An exposed phenylalanine with a glutamate beside it, on a helix, gives this site its character: a greasy face for a binder to cover, with a negative charge at its edge. The target is uroporphyrin-III C-methyltransferase from Corynebacterium, or possibly one domain of it.

Target sequence: MSIHIAKVHDVLKGERTFGTTILVDRLWPRGVKKADLNPDLWLKGVAPSTELRTWFHHEPEKFEEFTTRYAAELDGCSSPDLQTLIDATSHPLTLLYGAADREHNHAIVLAQWLNERCLP

The pair is Phe63 and Glu64 of the target. Around them, the site takes in Thr67, a second helical stretch from Ile108 through Gln112 to Glu116, the edge strand Ser2 to Ile5, and the chain end at Leu119 and Pro120.

The binder is a 69-residue helical miniprotein.

Starting binder: QRYLSRENGYIGLTLYKQFLKANARKGNRAKVELYRRKLERTYEKYRRVIPEEDFEAVMREVEREIAAQ

Co-folded model of the target and the binder:
Amino acid sequence: MSIHIAKVHDVLKGERTFGTTILVDRLWPRGVKKADLNPDLWLKGVAPSTELRTWFHHEPEKFEEFTTRYAAELDGCSSPDLQTLIDATSHPLTLLYGAADREHNHAIVLAQWLNERCLP
Amino acid sequence: QRYLSRENGYIGLTLYKQFLKANARKGNRAKVELYRRKLERTYEKYRRVIPEEDFEAVMREVEREIAAQ
């Protein structure tokens, strides 16, 4: 299992992705043409709830609590998108995210959640 | 059999290191122990692909933070 994370705008500038490309934002990234990004999948059902995203508001000091709350949302998630994502971990994949902060974003939390759930 | 990526192991080490350090600064001993355990568990899963010296460096960094409080 090989889970990579890449920021949408870095990919648009030529950053390499690996395996299946999966956008994990709830909303399509602003100002990004679908033909330019062209992800293999858009799994908005795995993104943080609108309530959680709004509460977090890109504030790094809230990231630890965000991590706990988002993991809880994933633990209780019944969206078919989550099962699709879990199944995709059998091959290399790249999680695509739009957030500006490369160190404090939901893709990091999602990747770690998958690591813990999909490994013995 | 399972394909372990060094990159995936570093995600957990980086994440829990930062949380441990933040809670040491806050004096939250229970969470310091929680994230110490998560760091150790992450390394145990990835020890075949993560050099021991990288994990040791993480642990030295967190112990320095604890001692500074």
């Amino acid at each position: 299992m090989s889970i990579h994370i890449a920021k949408v705008h870095d990919v648009l500038k030529g950053e390499r992705t690996f395996g299946t490309t999966i956008l994990v934002d709830r909303l399509w990234p602003r100002g990004v043409k679908k033909a330019d990004l062209n992800p293999d999948l858009w799994l908005k059902g795995v993104a943080p709830s609108t309530e959680l995203r709004t509460w977090f508001h890109h504030e790094p000091e809230k990231f630890e609590e965000f991590t706990t709350r988002y993991a809880a949302e994933l633990d209780g998630c019944s969206s078919p998108d989550l099962q699709t994502l879990i199944d995709a971990t059998s091959h290399p994949l790249t999680l695509l995210y739009g957030a500006a902060d490369r160190e404090h974003n939901h893709a990091i939390v999602l990747a770690q959640w998958l690591n813990e759930r999909c490994l013995p | 059999q399972r394909y372990l990526s060094r990159e995936n192991g570093y995600i957990g080490l980086t994440l829990y290191k930062q949380f441990l350090k933040a809670n040491a600064r806050k004096g939250n001993r229970a969470k310091v122990e929680l994230y110490r355990r998560k760091l150790e568990r992450t390394y145990e899963k990835y020890r075949r692909v993560i050099p021991e010296e990288d994990f040791e460096a993480v642990m030295r960094e967190v112990e320095r933070e604890i001692a500074a409080q």

In the starting model, the binder's first helix covered most of this surface. Its Leu15 and Phe19 lay against target Phe63, and Tyr16 reached target Glu116. Binder Asn23, Lys31 and Tyr35 gathered around target Glu64, while Leu4, in the loop before the helix, touched target Leu119. Structures and rankings alike were computed; nothing here was measured at the bench.

## Candidate 1: Leu4Val and Leu15Phe

Leu4Val, in the leading loop, and Leu15Phe, in the first helix, together ranked lower than the incumbent, which was the starting design. Val4 stayed against target Leu119. Leu15 had rested on target Phe63 and Gln112; Phe15 kept Gln112 and added Thr67, Ile108 and Val109, but gave up Phe63. Losing that greasy partner may have mattered, though the pair cannot be separated. Neither mutation was kept.

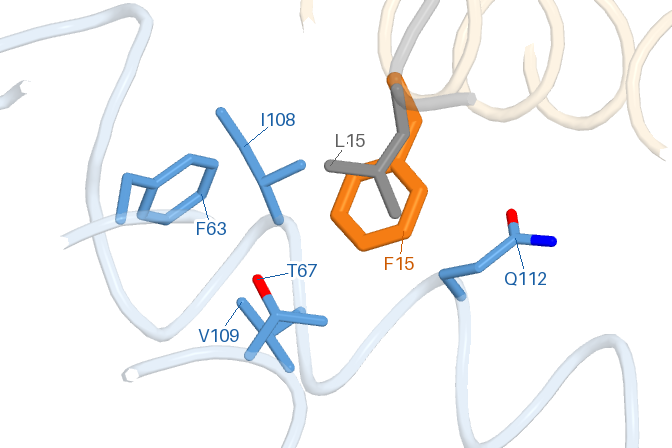
Close-up of Leu15Phe, old side chain gray and new one orange, with target Phe63, Thr67, Ile108, Val109 and Gln112 in blue. These views use one predicted model apiece and draw its polar contacts as dashes; the text goes by what most predictions agree on, which may be fewer bonds.

## Candidate 2: Leu4Phe and Phe19Leu

Leu4Phe in the loop came with Phe19Leu in the first helix, and the pair ranked lower. Leu4 had sat on target Leu119, whereas Phe4 only grazed Pro120. Leu19 held on to target Phe63 and Glu64 but let go of Thr67, as a smaller side chain might. Binder Ile11 gained contact with target Ile3 and Ala111, which did not rescue the ranking. The incumbent stood.

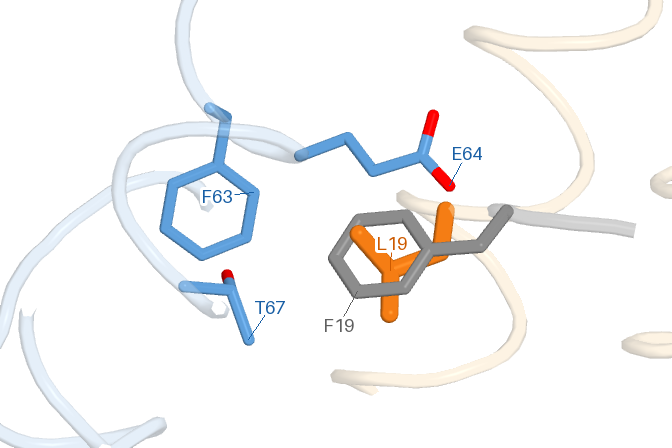
Close-up of Phe19Leu, with target Phe63, Glu64 and Thr67.

## Candidate 3: Tyr16Met

Tyr16Met, a lone mutation in the first helix, ranked far lower. Tyr16 had rested on target Gln112 and hydrogen-bonded to Glu116; Met16 made no lasting contact with the target. Methionine has no hydroxyl to offer polar neighbors, which probably accounts for part of the drop. Contacts by binder Leu4 and Ser5 also disappeared. Tyr16 was retained.

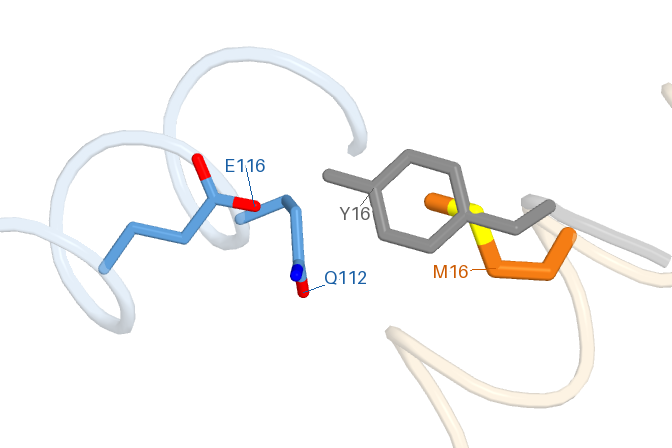
Close-up of Tyr16Met, with target Gln112 and Glu116.

## Candidate 4: Ile11Tyr and Lys26Arg

Ile11Tyr, on the first helix, and Lys26Arg, near that helix's end, ranked far lower as a pair. Ile11 had sat lightly among target Ile3, Ile5, Ile108, Ala111, Gln112 and Asn115. Tyr11 pressed on Ile5 and Ala111 and hydrogen-bonded to the backbones of Ile3 and Ile5. Arg26 formed a salt bridge with target Glu64, which Lys26 had only brushed. These look like gains, so the contacts do not explain the result. Neither mutation went forward.

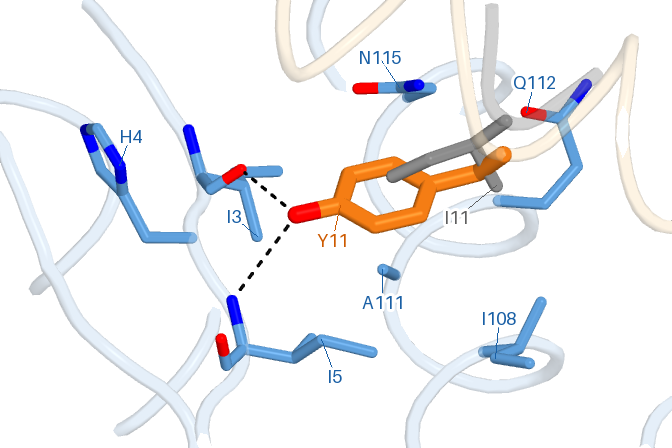
Close-up of Ile11Tyr, with target Ile3, His4, Ile5, Ile108, Ala111, Gln112 and Asn115.

## Candidate 5: Leu4Phe and Leu15Phe

With Leu4Phe in the loop and Leu15Phe in the first helix, this candidate ranked lower than the incumbent. Phe4 moved from target Leu119 to Pro120. Phe15 kept Leu15's contacts with Phe63 and Gln112 and spread onto Thr67, Ile108 and Val109. Wider contact therefore did not bring a better prediction; two added aromatic rings may simply have been too bulky. The backbone hydrogen bond from binder Asn8 to target Asn115 was also lost. The starting design remained the incumbent.

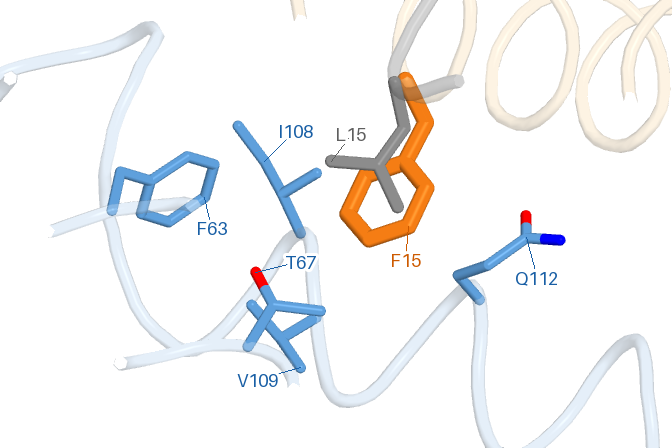
Close-up of Leu15Phe, with target Phe63, Thr67, Ile108, Val109 and Gln112.

## Candidate 6: Leu15Pro

Leu15Pro was made alone, in the middle of the first helix, and it ranked far lower. Leu15 had lain against target Phe63 and Gln112, while Pro15 touched Ile108 and Gln112 and left Phe63. Proline generally disrupts a helix, a likely reason for the size of the fall. A new salt bridge between binder Lys17 and target Glu103 did not offset it. Leu15 stayed.

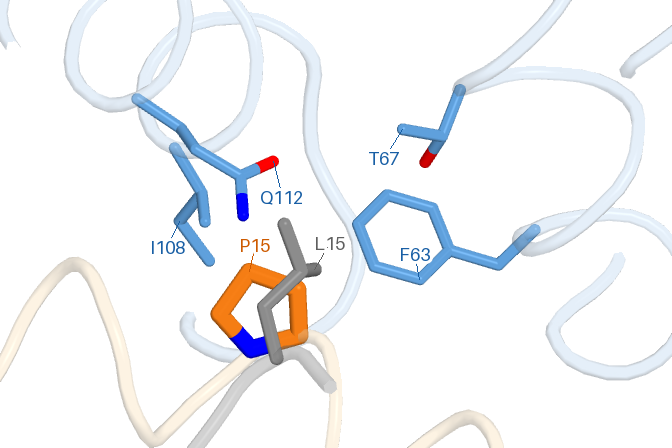
Close-up of Leu15Pro, with target Phe63, Thr67, Ile108 and Gln112.

## Candidate 7: Asn8His and Tyr16Asp

Asn8His and Tyr16Asp, both on the first helix, ranked far lower together. Asn8 had used its side chain to hydrogen-bond the backbone of target Ile3 and its own backbone to reach Asn115. Tyr16 had served Gln112 and Glu116. With both replaced, the model found no placement it could trust, so no new contacts can be read. Putting an acidic Asp16 near target Glu116 plausibly added repulsion. Both original residues were kept.

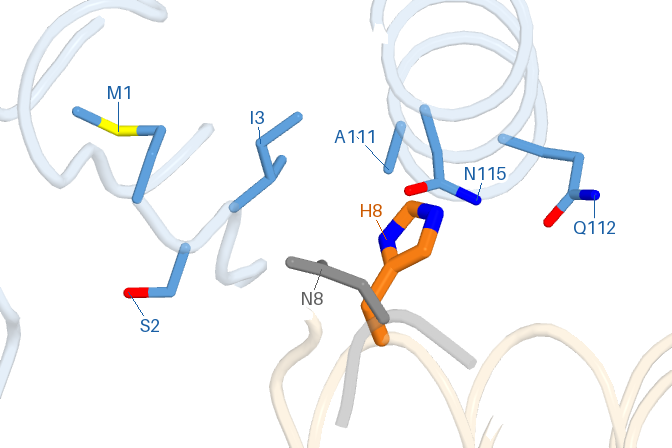
Close-up of Asn8His, with target Met1, Ser2, Ile3, Ala111, Gln112 and Asn115.

## Candidate 8: Ile11Tyr

Ile11Tyr, this time without a partner, ranked lower. Where Ile11 had only skimmed its neighbors, Tyr11 settled against target Ile3, Ile5 and Ala111 and hydrogen-bonded to the backbones of Ile3 and Ile5. Meanwhile, binder Tyr3 lost its packing on target Met1, and Asn8 lost its packing on Ile3. A large polar ring may have been a poor match for a largely greasy patch, despite its new bonds. Ile11 remained in the incumbent.

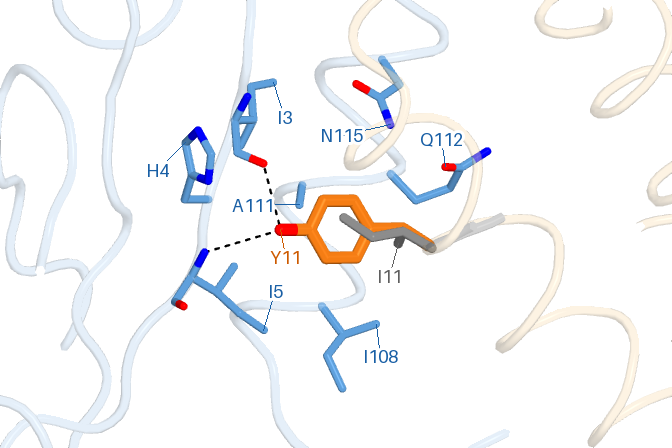
Close-up of Ile11Tyr, with target Ile3, His4, Ile5, Ile108, Ala111, Gln112 and Asn115.

## Candidate 9: Tyr16His and Lys45Val

Tyr16His in the first helix and Lys45Val in the second ranked far lower as a pair. His16 merely grazed target Gln112 and lost the hydrogen bond to Glu116. Val45 rested on Leu119, where Lys45 had lightly touched Glu116, Leu119 and Pro120. Backbone hydrogen bonds from binder Asn8 and Gly12 vanished too. The smaller ring at position 16 may not have filled tyrosine's place, but the two mutations were not tested apart. Neither was adopted.

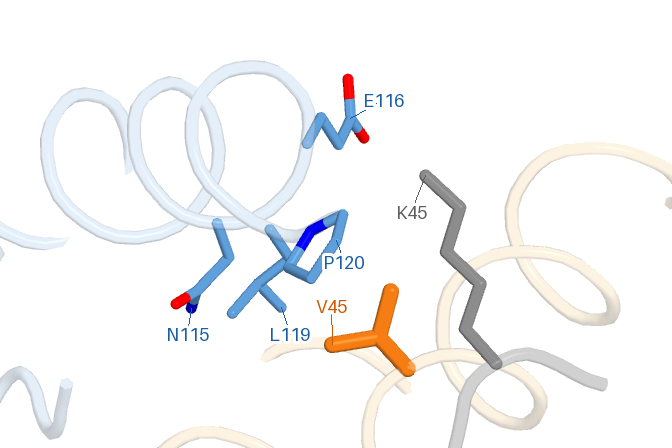
Close-up of Lys45Val, with target Asn115, Glu116, Leu119 and Pro120.

## Candidate 10: Arg2Tyr

Arg2Tyr, near the start of the loop, ranked level with the incumbent. Arg2 had made no lasting contact, and Tyr2 lay against target Cys118 and Leu119. That is a reasonable place for an aromatic ring, yet the added contact did not move the prediction, and the contacts do not say why. Arg2 was kept.

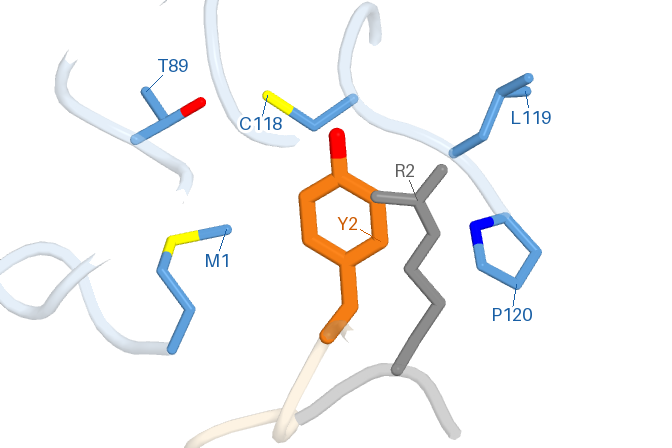
Close-up of Arg2Tyr, with target Met1, Thr89, Cys118, Leu119 and Pro120.

## Candidate 11: Ala22Ile

Ala22Ile, a single mutation late in the first helix, ranked higher and became the incumbent. Ala22 had not reached the target; Ile22 lightly touched Pro60, Glu61, Phe63 and Glu64. A larger greasy side chain beside Phe63 is a sensible, if inferred, reason. Elsewhere the binder shifted: Ile11 took up contact with target Ile3 and Ala111, while Leu4 let go of Leu119. Ile22 was carried forward.

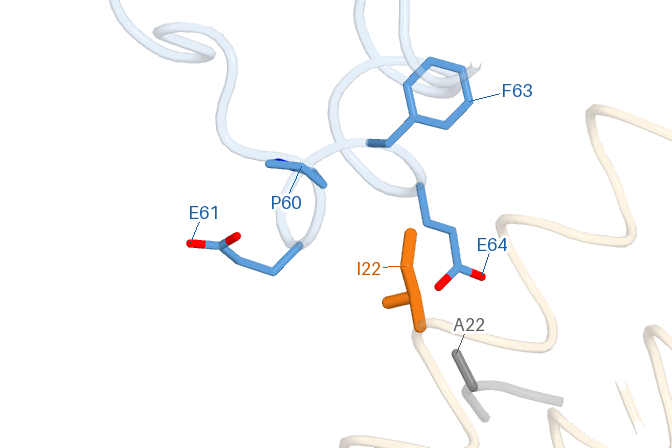
Close-up of Ala22Ile, with target Pro60, Glu61, Phe63 and Glu64.

## Candidate 12: Tyr3Gln and Glu7Ile

Tyr3Gln, in the loop, and Glu7Ile, at the start of the first helix, ranked far lower than the Ile22 incumbent. Tyr3 had grazed target Met1, and Gln3 held nothing. Ile7 still rested on His4, just as Glu7 had. Farther off, binder Ile11 lost target Ile3, and Lys45 lost a hydrogen bond to the backbone of Pro120. These modest changes do not account for so large a drop, nor show which mutation caused it. Both were left out.

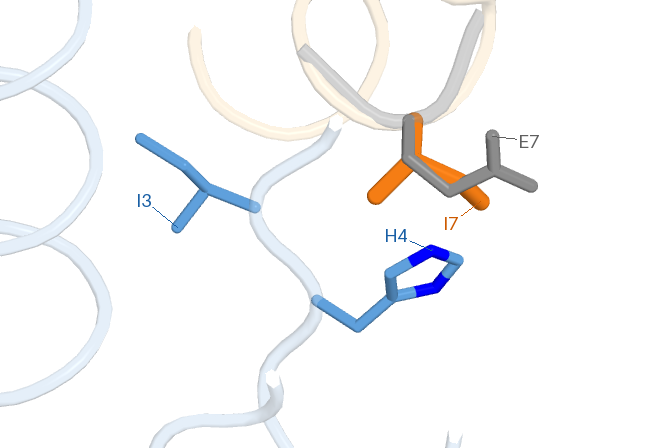
Close-up of Glu7Ile, with target Ile3 and His4.

## Candidate 13: Gly12Leu and Ile22Thr

Gly12Leu and Ile22Thr, both in the first helix, together ranked far lower. Gly12 had sat close to target Gln112, and Ile22 had touched the surface around Phe63. The model no longer placed the binder with any confidence, so neither new side chain has contacts to discuss. Leucine's bulk where glycine had sat close is a plausible cause, but the pair hides each share. Gly12 and Ile22 stayed.

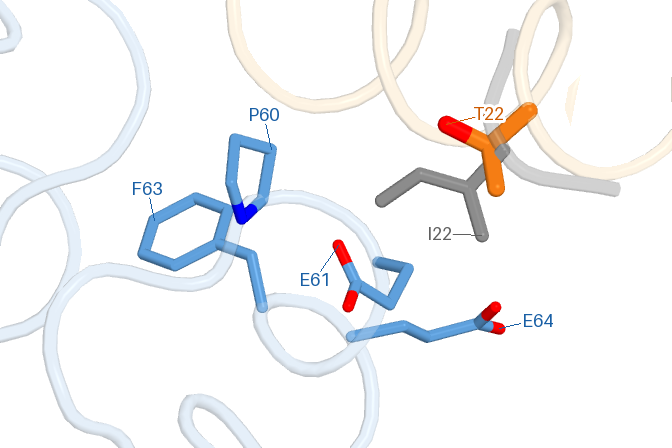
Close-up of Ile22Thr, with target Pro60, Glu61, Phe63 and Glu64.

## Candidate 14: Leu4Phe and Ile11Tyr

Leu4Phe in the loop and Ile11Tyr in the first helix ranked lower than the incumbent. The binder was modelled in a different pose. Phe4, like Leu4 in this incumbent, made no lasting contact. Ile11 had lain against target Ile3, Ile5, Ala111 and Gln112; Tyr11 instead met Ile5, Ala6, Lys7 and Asp10, with hydrogen bonds to Asp10 and the backbone of Lys7. Tyrosine's polarity may have suited that neighboring patch better than the original greasy one. Neither mutation was retained.

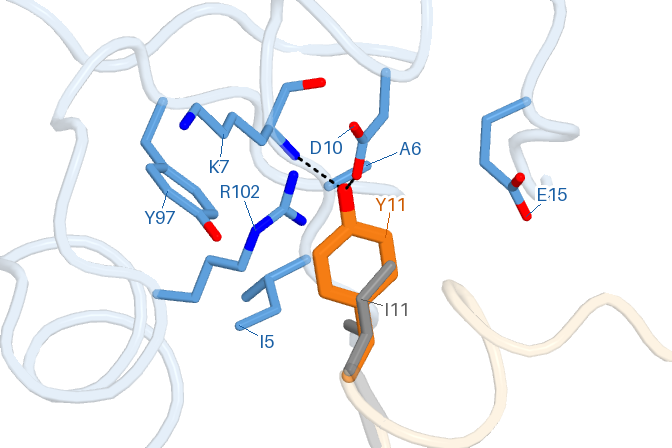
Close-up of Ile11Tyr, the old binder laid onto the new pose, with target Ile5, Ala6, Lys7, Asp10, Glu15, Tyr97 and Arg102.

## Candidate 15: Ile22Tyr

Ile22Tyr, alone in the first helix, ranked far lower. Ile22 had brushed target Pro60, Glu61, Phe63 and Glu64, but Tyr22 kept only a faint touch on Glu64. The bulkier, more polar side chain probably fitted poorly beside Phe63. Binder Leu15 also lost Ile108, and Lys17 lost its salt bridge with Glu103. Ile22 remained in place.

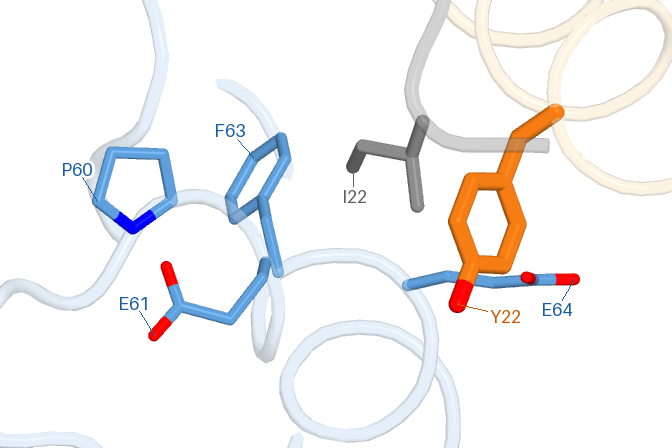
Close-up of Ile22Tyr, with target Pro60, Glu61, Phe63 and Glu64.

## Candidate 16: Leu4Tyr and Phe19Leu

Leu4Tyr in the loop and Phe19Leu in the first helix ranked higher together, and both joined Ile22 in the new incumbent. Leu4 had been idle, whereas Tyr4 lay against target Leu119. Leu19 kept Phe63 and Glu64 while giving up Thr67. Binder Tyr16 gained hydrogen bonds to target Gln112 and Glu116, and Asn8 gained one to Asn115. Tyrosine's mix of ring and hydroxyl may suit the chain end, but the credit cannot be divided between the two mutations.

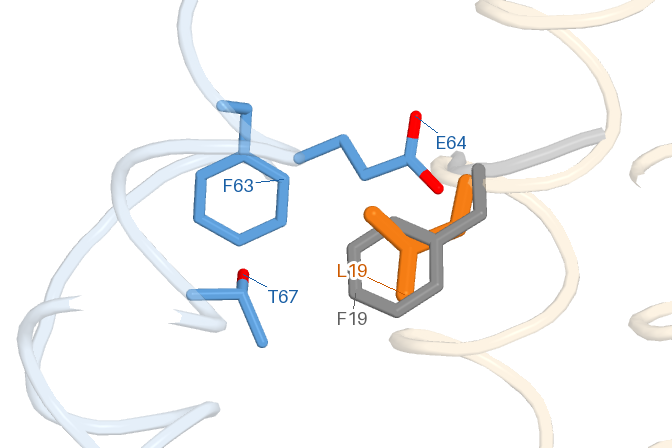
Close-up of Phe19Leu, with target Phe63, Glu64 and Thr67.

## Candidate 17: Ile50Leu and Glu52Lys

Ile50Leu, in the loop after the second helix, and Glu52Lys, at the start of the third, ranked higher as a pair. Both were carried forward. None of the four side chains, old or new, held the target. Other contacts shifted: binder Tyr3 paired backbone to backbone with Met1, Thr14 met Ile108 and Tyr46 met Leu119, while Ser5 lost Ser2. How the mutations led to this is not evident from the contacts.

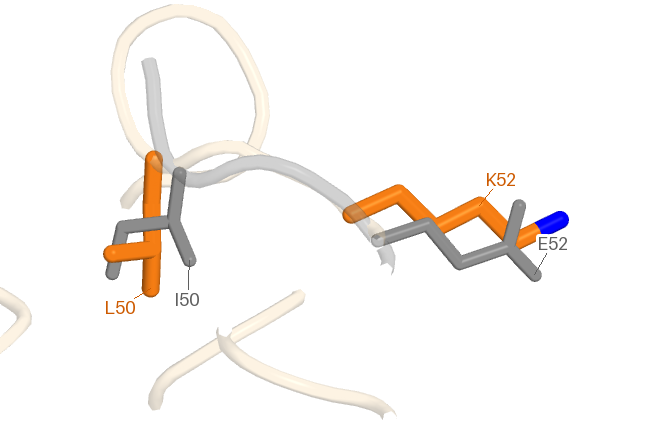
Close-up of Ile50Leu and Glu52Lys, with no target residue close enough to be drawn.

## Candidate 18: Glu7Ala

Glu7Ala, at the start of the first helix, ranked level with the incumbent. Ala7 still rested against target His4, as Glu7 had. Gly12 gained a backbone hydrogen bond to Gln112, while Ile11 lost Ile3. The acid's charge seems to have contributed little here, since removing it left the prediction unchanged. Glu7 stayed.

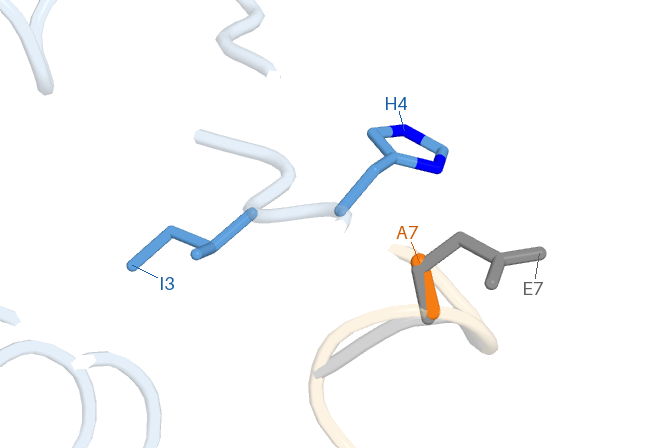
Close-up of Glu7Ala, with target Ile3 and His4.

## Candidate 19: Tyr4Gly and Ile11Leu

Tyr4Gly in the loop and Ile11Leu in the first helix together ranked lower. Tyr4 had lain against target Leu119, and Gly4 only skimmed Met1 and Leu119, as expected without a side chain. Leu11 kept Ile3 and Ala111 and exchanged Gln112 for Ile5, so it remained well occupied. The lost tyrosine is the more visible change, though the pair leaves its share uncertain. The incumbent was unchanged.

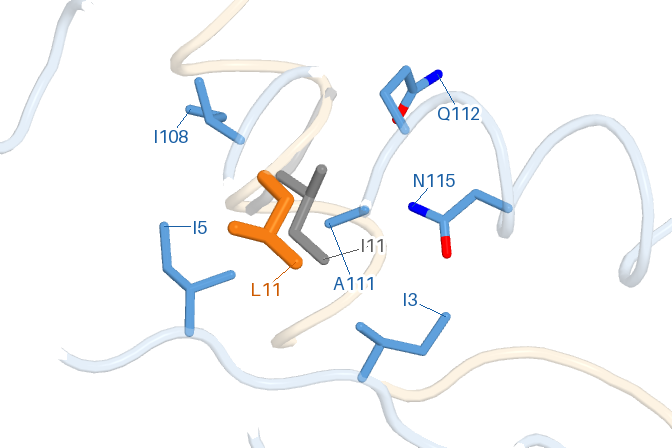
Close-up of Ile11Leu, with target Ile3, Ile5, Ile108, Ala111, Gln112 and Asn115.

## The overall best

The best design was the incumbent from candidate 17, carrying Leu4Tyr, Phe19Leu, Ala22Ile, Ile50Leu and Glu52Lys. It ranked far higher than the starting design, and its interface was modelled with confidence. Whether it binds is unknown.

Final binder: QRYYSRENGYIGLTLYKQLLKINARKGNRAKVELYRRKLERTYEKYRRVLPKEDFEAVMREVEREIAAQ

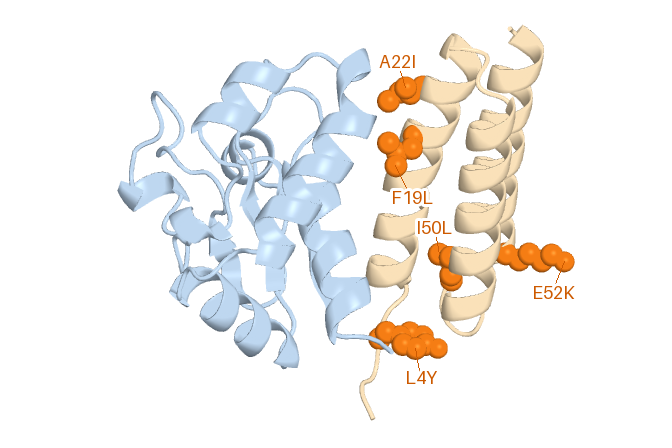
The whole final complex, target pale blue and binder pale orange, with the side chains that differ from the start shown as orange spheres.

## What this target wants from a binder

The predictions favored a first helix with a greasy stripe facing target Phe63, Ile108 and Ala111. At position 22, isoleucine beat alanine and tyrosine in single-mutation tests; threonine fell far behind, but only alongside Gly12Leu. Leucine was favored at position 15: proline alone was far worse, and phenylalanine ranked lower in both of its pairings. Isoleucine was favored at position 11, where tyrosine lost even by itself and leucine was tried only with Tyr4Gly. Position 19 is less settled, since leucine ranked lower beside Phe4 and higher beside Tyr4.

Among polar positions, Tyr16 stood out. Its modelled partners were target Gln112 and Glu116, and methionine alone cost a great deal. Histidine and aspartate also fell far, each in a pair. Binder Asn23, Lys31 and Tyr35 all met target Glu64 in the final model, so polar or positive side chains look suitable there, though none of the three was varied. Adding Arg26 to that cluster did not rescue its pair.

At the chain end, tyrosine at position 4 was the favored partner for target Leu119. Valine, phenylalanine and glycine there all ranked lower, but always in company. Positions 2 and 7 look forgiving, as Arg2Tyr and Glu7Ala changed nothing overall. Ile50Leu and Glu52Lys are worth keeping as a pair, without a contact-based reason.

The predictions advise against proline within the first helix, tyrosine at positions 11 or 22, and loss of Tyr16. They also caution against judging a mutation by its new contacts alone: several candidates gained contacts and still ranked lower.